User: How can a nanobody grip a mostly helical site where exposed hydrophobic side chains and an aspartate lie among many lysines and arginines? The target is a PilZ domain-containing protein from Myxococcia.

Target: MAYHLRKRRKAPRAPLNRPVQLQAGKHKLVCRGIEVGSGGMSLWSEKTFKPDTMVTVSFTLPASATTITAMARVAWCRQPASGRSLGRLGLQFVALSREERQGIRSFVNRLAKNYRDLHILLSMNKWKMDKLQQLARRANLDSYRDVQDLKKRVAKAMDGFRV

Starting nanobody: QVQLQESGGGLVQAGGSLRLSCAASGNVLSRAISGWYRQAPGKERELVAGILSTGDTMYADSVKGRFTISRDNAKNTVYLQMNSLKPEDTAVYYCAVRIIPNPRDLKVEAYWGQGTQVTVSS

A model of the two together, with the target as the first chain:
Amino acid sequence: MAYHLRKRRKAPRAPLNRPVQLQAGKHKLVCRGIEVGSGGMSLWSEKTFKPDTMVTVSFTLPASATTITAMARVAWCRQPASGRSLGRLGLQFVALSREERQGIRSFVNRLAKNYRDLHILLSMNKWKMDKLQQLARRANLDSYRDVQDLKKRVAKAMDGFRV
Amino acid sequence: QVQLQESGGGLVQAGGSLRLSCAASGNVLSRAISGWYRQAPGKERELVAGILSTGDTMYADSVKGRFTISRDNAKNTVYLQMNSLKPEDTAVYYCAVRIIPNPRDLKVEAYWGQGTQVTVSS
């Protein structure tokens, strides 16, 4: 697991799971965000696009009313898995304001801290379930089945922040 | 190794206030969960207050509204402000810091101070 190499990433990314408006020429669609970092994002998409296609995306970060609008280049595209309707798009940002880039960095860093805190709490001998549930909600992990499932999900999420 | 130095304990009348301090070696508190624990004679050690690396706080029900945990990352120090003290608050108070020292390894290490006595007379 630790050596699933992501050789092209220079910065960490956070799960997004929010609507993303995408425009590529005449095509306008609403995608669902997978993850976002200061250099780019990935999406679930009904349509495929060739690498190097220029797109515009608009989205908000959790707990923010500010819309981020970015120009991006399609870096890669994956066809839907067998029996599924959605493929995946990887985007590299080419135009993003300094304020918007910093907003994304702040979001990623806050989420990384949430994961770290949750991991540390789960390592303690005693904890209160209401506190664990509160922290899991802040980390977008509140759909866990039991504490062991939460431990596994937190460890997996933290693996995504190793740069 | 993180070293912790506690101060601020002592004897106080019921209704009074004390402020405990815990100075940590190294620049670690911004990435740690820090807390104050207490142990009265014949009882198990219990969490009194905690502060997450995000700054969020948590408190035992018995101290909520009376105690405030805070942190100064620049001074690498954690504080516990204790107001409206009761004889039941009498205990040895310990500072604890939990971190993941190596970000490539998910092992959590805990560090403890030696404790400071708080005695609340009726």

Model: It has to cover nonpolar surface without stranding charges away from water. All structures and outcomes here come from prediction, not measurement. Numbering runs sequentially along each chain, without an antibody scheme.

User: The first step is p.Arg31Ile in CDR1 with p.Thr54Ser in CDR2. What happens?

Model: Predicted binding is about the same, so the start remains the working design. Ile31 rests against target Arg116, which arginine only grazes. Ser54 loses packing on target Lys113 but adds a hydrogen bond to Asp117, perhaps an even trade.

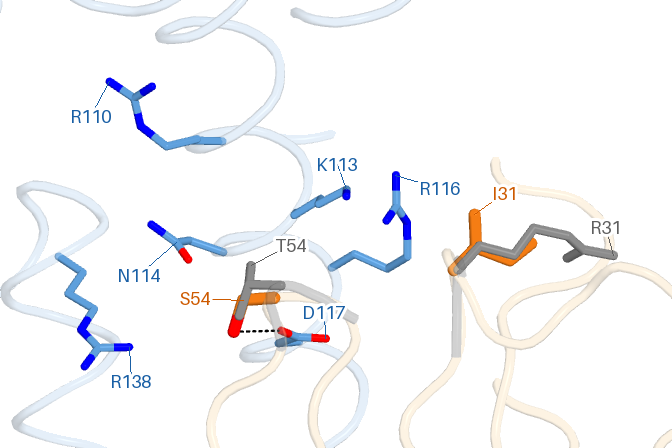
Replacements p.Arg31Ile and p.Thr54Ser near target Lys113, Arg116 and Asp117, with old side chains gray, new ones orange and target residues blue. Dashes in these pictures mark polar contacts in a single prediction; a bond that most other predictions lack is treated as absent in the text.

User: What about p.Ile33Arg in CDR1 with p.Thr54Leu?

Model: The pair underperforms in silico and is dropped. Arg33 keeps target Ile120 and Leu121 but exchanges Asp117 for Met124, while Leu54 adds target Asn114. Placing a charge on a hydrophobic patch may be the cost.

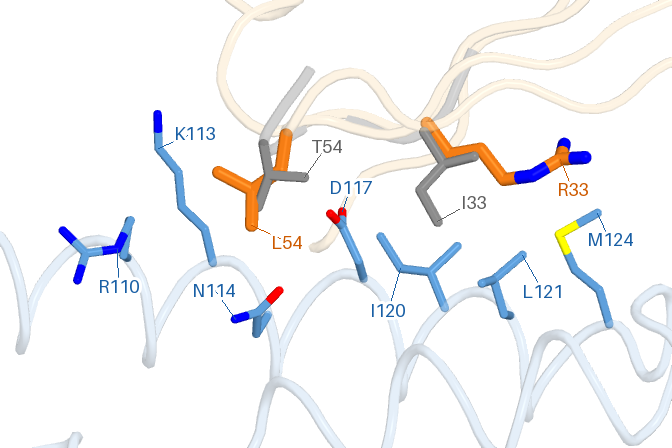
Replacements p.Ile33Arg and p.Thr54Leu near target Asn114, Asp117, Ile120 and Met124.

User: And p.Ile33Tyr with p.Leu52Tyr in CDR2?

Model: This variant is predicted to bind worse. Tyr33 loses target Asp117 and Leu121 while reaching Met124, and Tyr52 adds target Lys131. The rings may fit less snugly than the branched side chains, which stay.

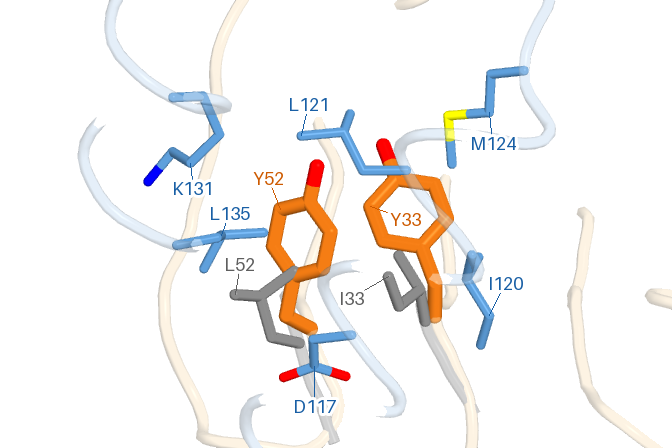
Replacements p.Ile33Tyr and p.Leu52Tyr near target Asp117, Leu121, Met124 and Lys131.

User: In CDR3, what do p.Ile99Leu and p.Glu109Tyr do?

Model: They leave predicted binding essentially unchanged and are not kept. Either side chain at binder position 99 only brushes target Ile120, and neither at 109 makes a lasting contact.

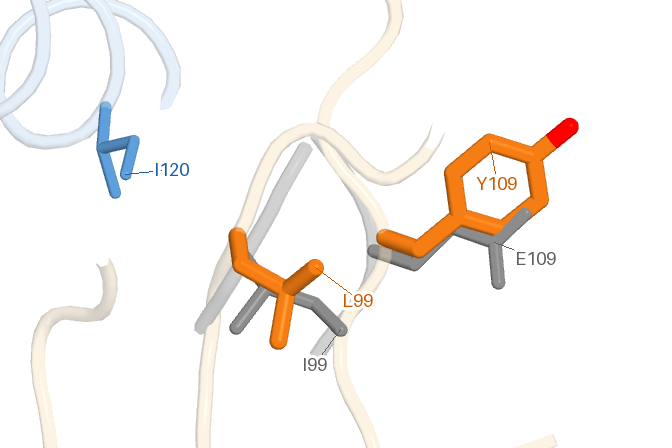
Replacements p.Ile99Leu and p.Glu109Tyr, shown with target Ile120.

User: How about p.Leu52Trp with p.Asp56Gly, both in CDR2?

Model: Predicted binding is weaker, so the start stands. Trp52 keeps target Leu135 and swaps Asp117 for Leu121. Glycine removes the salt bridge to target Arg138, a plausible loss, though the bulky indole could also contribute.

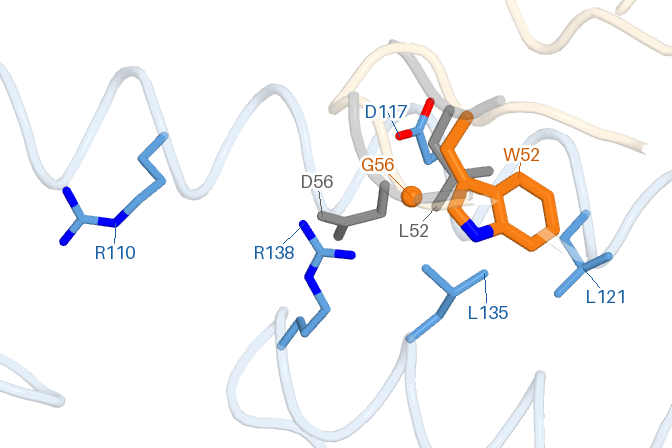
Replacements p.Leu52Trp and p.Asp56Gly near target Leu121, Leu135 and Arg138.

User: What follows from p.Arg31His with p.Arg104Met in CDR3?

Model: The design performs comparably in silico, and neither is adopted. His31 stays at the fringe of target Arg116, while Met104 gains a backbone hydrogen bond to target Arg162. Removing these two positive charges seems to matter little, perhaps because both are peripheral.

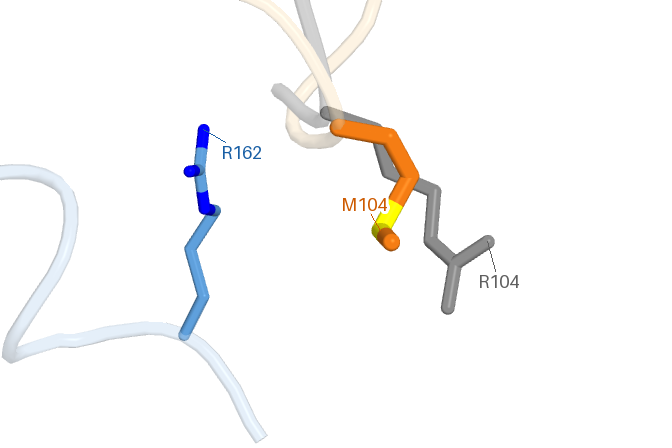
Replacement p.Arg104Met beside target Arg162.

User: And p.Ser53Glu with p.Thr54Tyr in CDR2?

Model: This pair is predicted to bind better and becomes the working design. Glu53 forms a salt bridge with target Arg116 and lies against Lys113, although it gives up one hydrogen bond to Asp117 and brings a like charge near it. Tyr54 spreads across target Arg110, Lys113, Asn114 and Arg138, and both positions retain backbone hydrogen bonds to Asp117. Binder Asp56 also gains a hydrogen bond to target Gln134. Charge pairing and a ring against long basic side chains may both help, but this step cannot separate them.

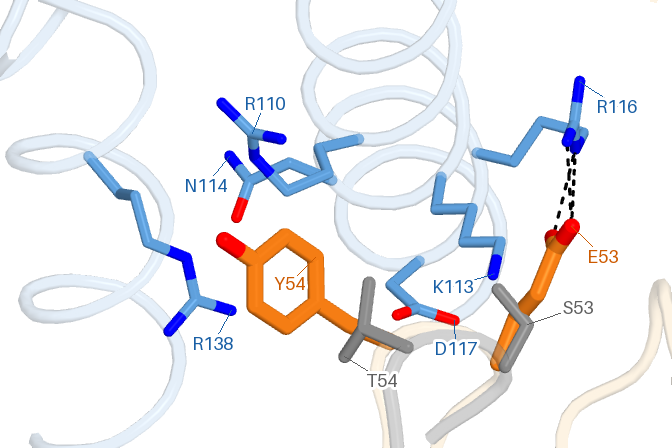
Replacements p.Ser53Glu and p.Thr54Tyr near target Arg110, Lys113, Arg116 and Asp117.

User: From there, what about p.Glu53Gln with p.Tyr59Gln, also in CDR2?

Model: The variant is far less likely to bind, by the model, and is discarded. Gln53 hydrogen-bonds to target Asp117 but loses the Arg116 salt bridge, and the binder's contacts with target Asn114 and Gln134 disappear. Binder residue 59 hardly reaches target Lys128 either way, so the lost charge is the likelier cause.

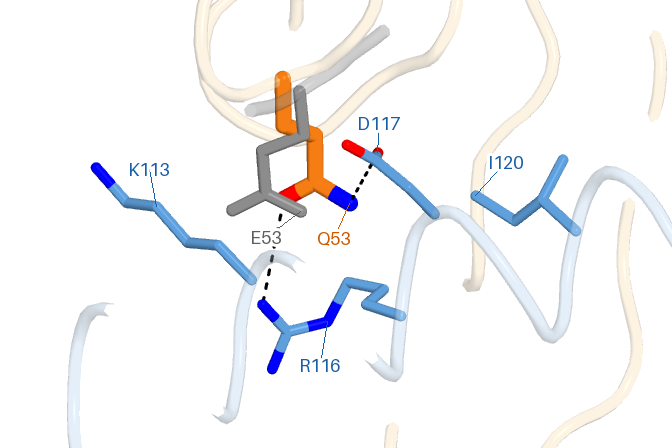
Replacement p.Glu53Gln near target Lys113, Arg116 and Asp117.

User: What do p.Leu52Val and p.Tyr54Trp give?

Model: Much weaker predicted binding, so neither stays. The shorter Val52 keeps only target Asp117, losing Leu121, Lys131 and Leu135, and Trp54 loses target Asn114. A new salt bridge from binder Asp61 to target Lys128 apparently cannot make up for the lost packing.

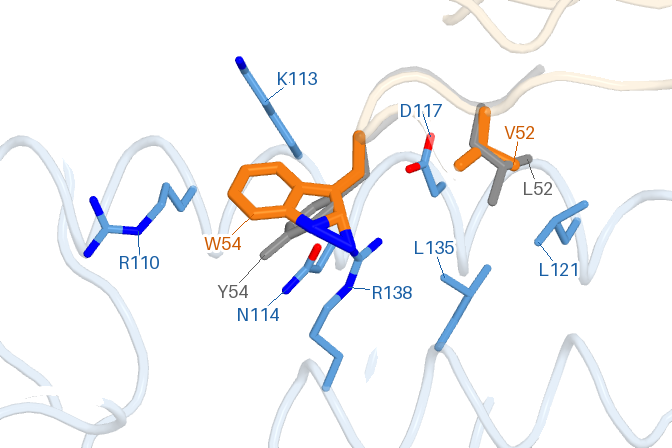
Replacements p.Leu52Val and p.Tyr54Trp near target Asn114, Asp117, Leu121 and Leu135.

User: Suppose p.Glu53Gln comes with p.Pro103Asp in CDR3?

Model: It underperforms heavily in silico and is set aside. The nanobody cannot be placed reliably, so no new contacts explain the result. Pro103 only skims target Arg162 beforehand, and both steps containing Gln53 fare badly, which suggests that the glutamate's charge matters.

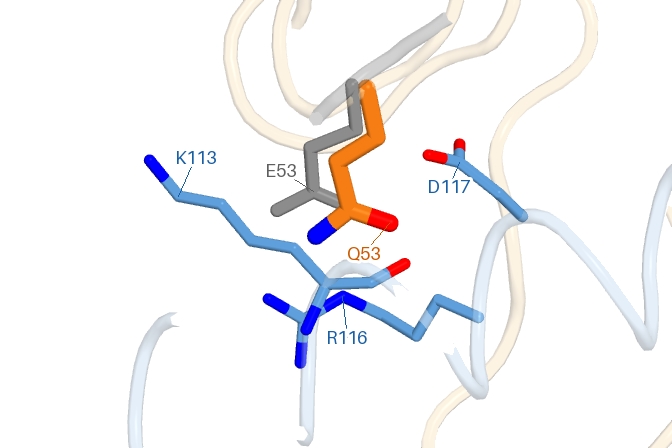
Replacement p.Glu53Gln, laid onto the earlier design's pose, near target Lys113, Arg116 and Asp117.

User: How do p.Asp56His and p.Thr57Ile fare in CDR2?

Model: The design is predicted to bind far worse, and both are rejected. Asp56 touches target Lys131, hydrogen-bonds to Gln134 and pairs with Arg138, whereas histidine scarcely engages any of them. Binder residue 57 remains marginal, so losing the carboxylate probably dominates.

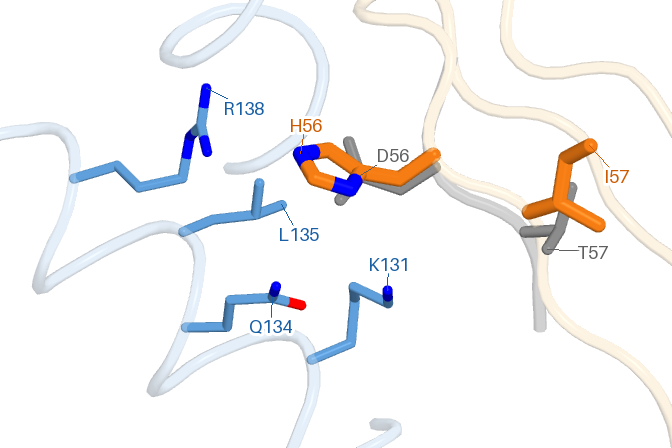
Replacements p.Asp56His and p.Thr57Ile near target Lys131, Gln134 and Arg138.

User: And p.Met58Gln in CDR2 with p.Leu106Glu in CDR3?

Model: By the model, this variant is less likely to bind, so the working design holds. Gln58 leaves target Leu121 and Lys131 for Trp127, keeping Lys128. Glu106 gains a salt bridge to target Arg162 but abandons Ala155 and Met158. The nonpolar contacts seem worth more than the added charge pair.

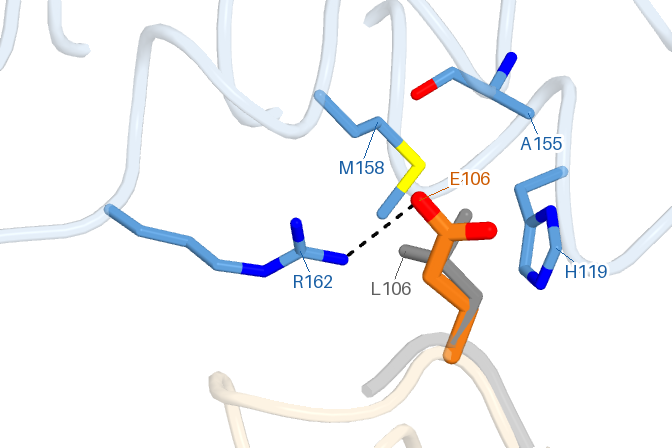
Replacement p.Leu106Glu near target His119, Ala155, Met158 and Arg162.

User: What about p.Leu52Lys with p.Pro103Leu?

Model: Predicted binding is far weaker, and the pair is dropped. No dependable arrangement emerges to show new contacts. Lysine would put a charge where Leu52 meets target Leu121, Leu135 and the positive Lys131, a likely mismatch, though losing proline could also alter CDR3.

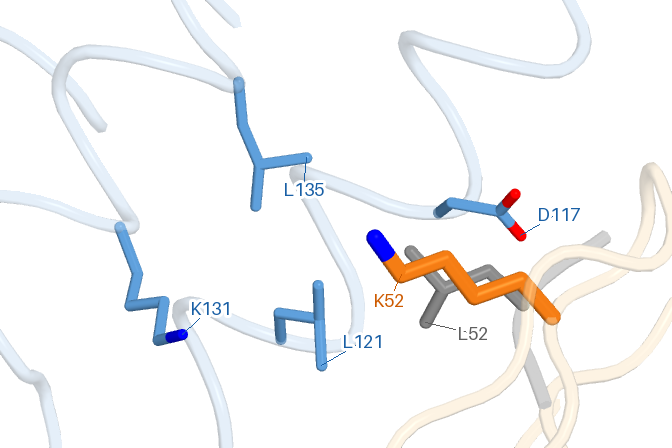
Replacement p.Leu52Lys with target Asp117, Leu121, Lys131 and Leu135.

User: And p.Thr57Leu with p.Pro103Glu?

Model: This variant outperforms the working design in silico and takes its place. Two marginal positions now make backbone hydrogen bonds, Leu57 to target Lys131 and Glu103 to target Arg162. Glutamate may suit the basic surroundings, but it shows no salt bridge, so the gain could reflect how the loops settle. Neither replacement can be credited alone.

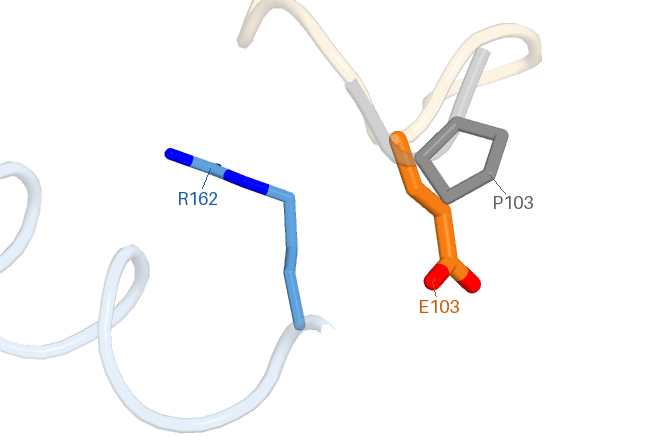
Replacement p.Pro103Glu beside target Arg162.

User: What happens with p.Ile33Thr and, in CDR3, p.Val108Thr?

Model: The design is much less likely to bind, by the model, and is not kept. Ile33 and Val108 both lean on target Ile120, so hydroxyl groups may spoil a shared hydrophobic contact. The variant has no trustworthy placement to confirm this.

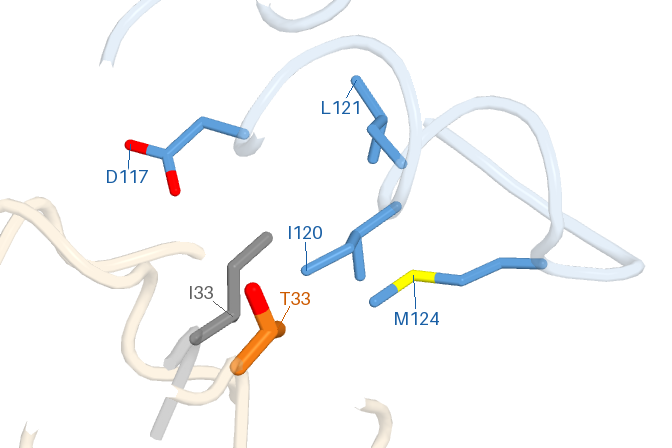
Replacement p.Ile33Thr with target Asp117, Ile120, Leu121 and Met124.

User: Which design is best overall?

Model: The one carrying p.Ser53Glu, p.Thr54Tyr, p.Thr57Leu and p.Pro103Glu. It is predicted to bind better than the start, with moderate confidence in its interface.

Final nanobody: QVQLQESGGGLVQAGGSLRLSCAASGNVLSRAISGWYRQAPGKERELVAGILEYGDLMYADSVKGRFTISRDNAKNTVYLQMNSLKPEDTAVYYCAVRIIPNERDLKVEAYWGQGTQVTVSS

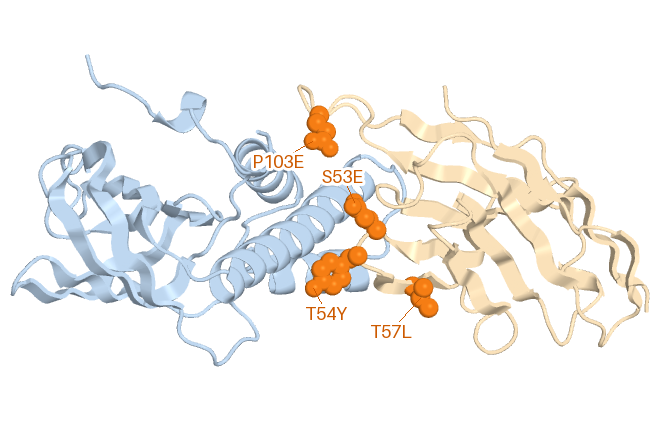
The whole final complex, with the target pale blue, the binder pale orange and side chains that differ from the start as orange spheres.

User: So what does this target want from a binder?

Model: The predictions favor a nonpolar center with well-placed acids around it. Binder Ile33, Leu52, Met58, Ile100 and Val108 cover target Ile120, Leu121 and Leu135, while binder Leu106 meets target Ala155 and Met158. Binder Glu53, Asp56 and framework Glu44 pair with target Arg116, Arg138 and Lys126, respectively. Binder Tyr54 lays a ring against basic side chains, and positions 53, 54, 57 and 103 add backbone hydrogen bonds.

Because replacements come in pairs, lessons about single positions are inferences. The predictions argue against polar or aromatic residues at binder position 33, against shrinking, enlarging or charging Leu52, against removing the acids at 53 and 56, and against giving up hydrophobic packing merely to gain a salt bridge.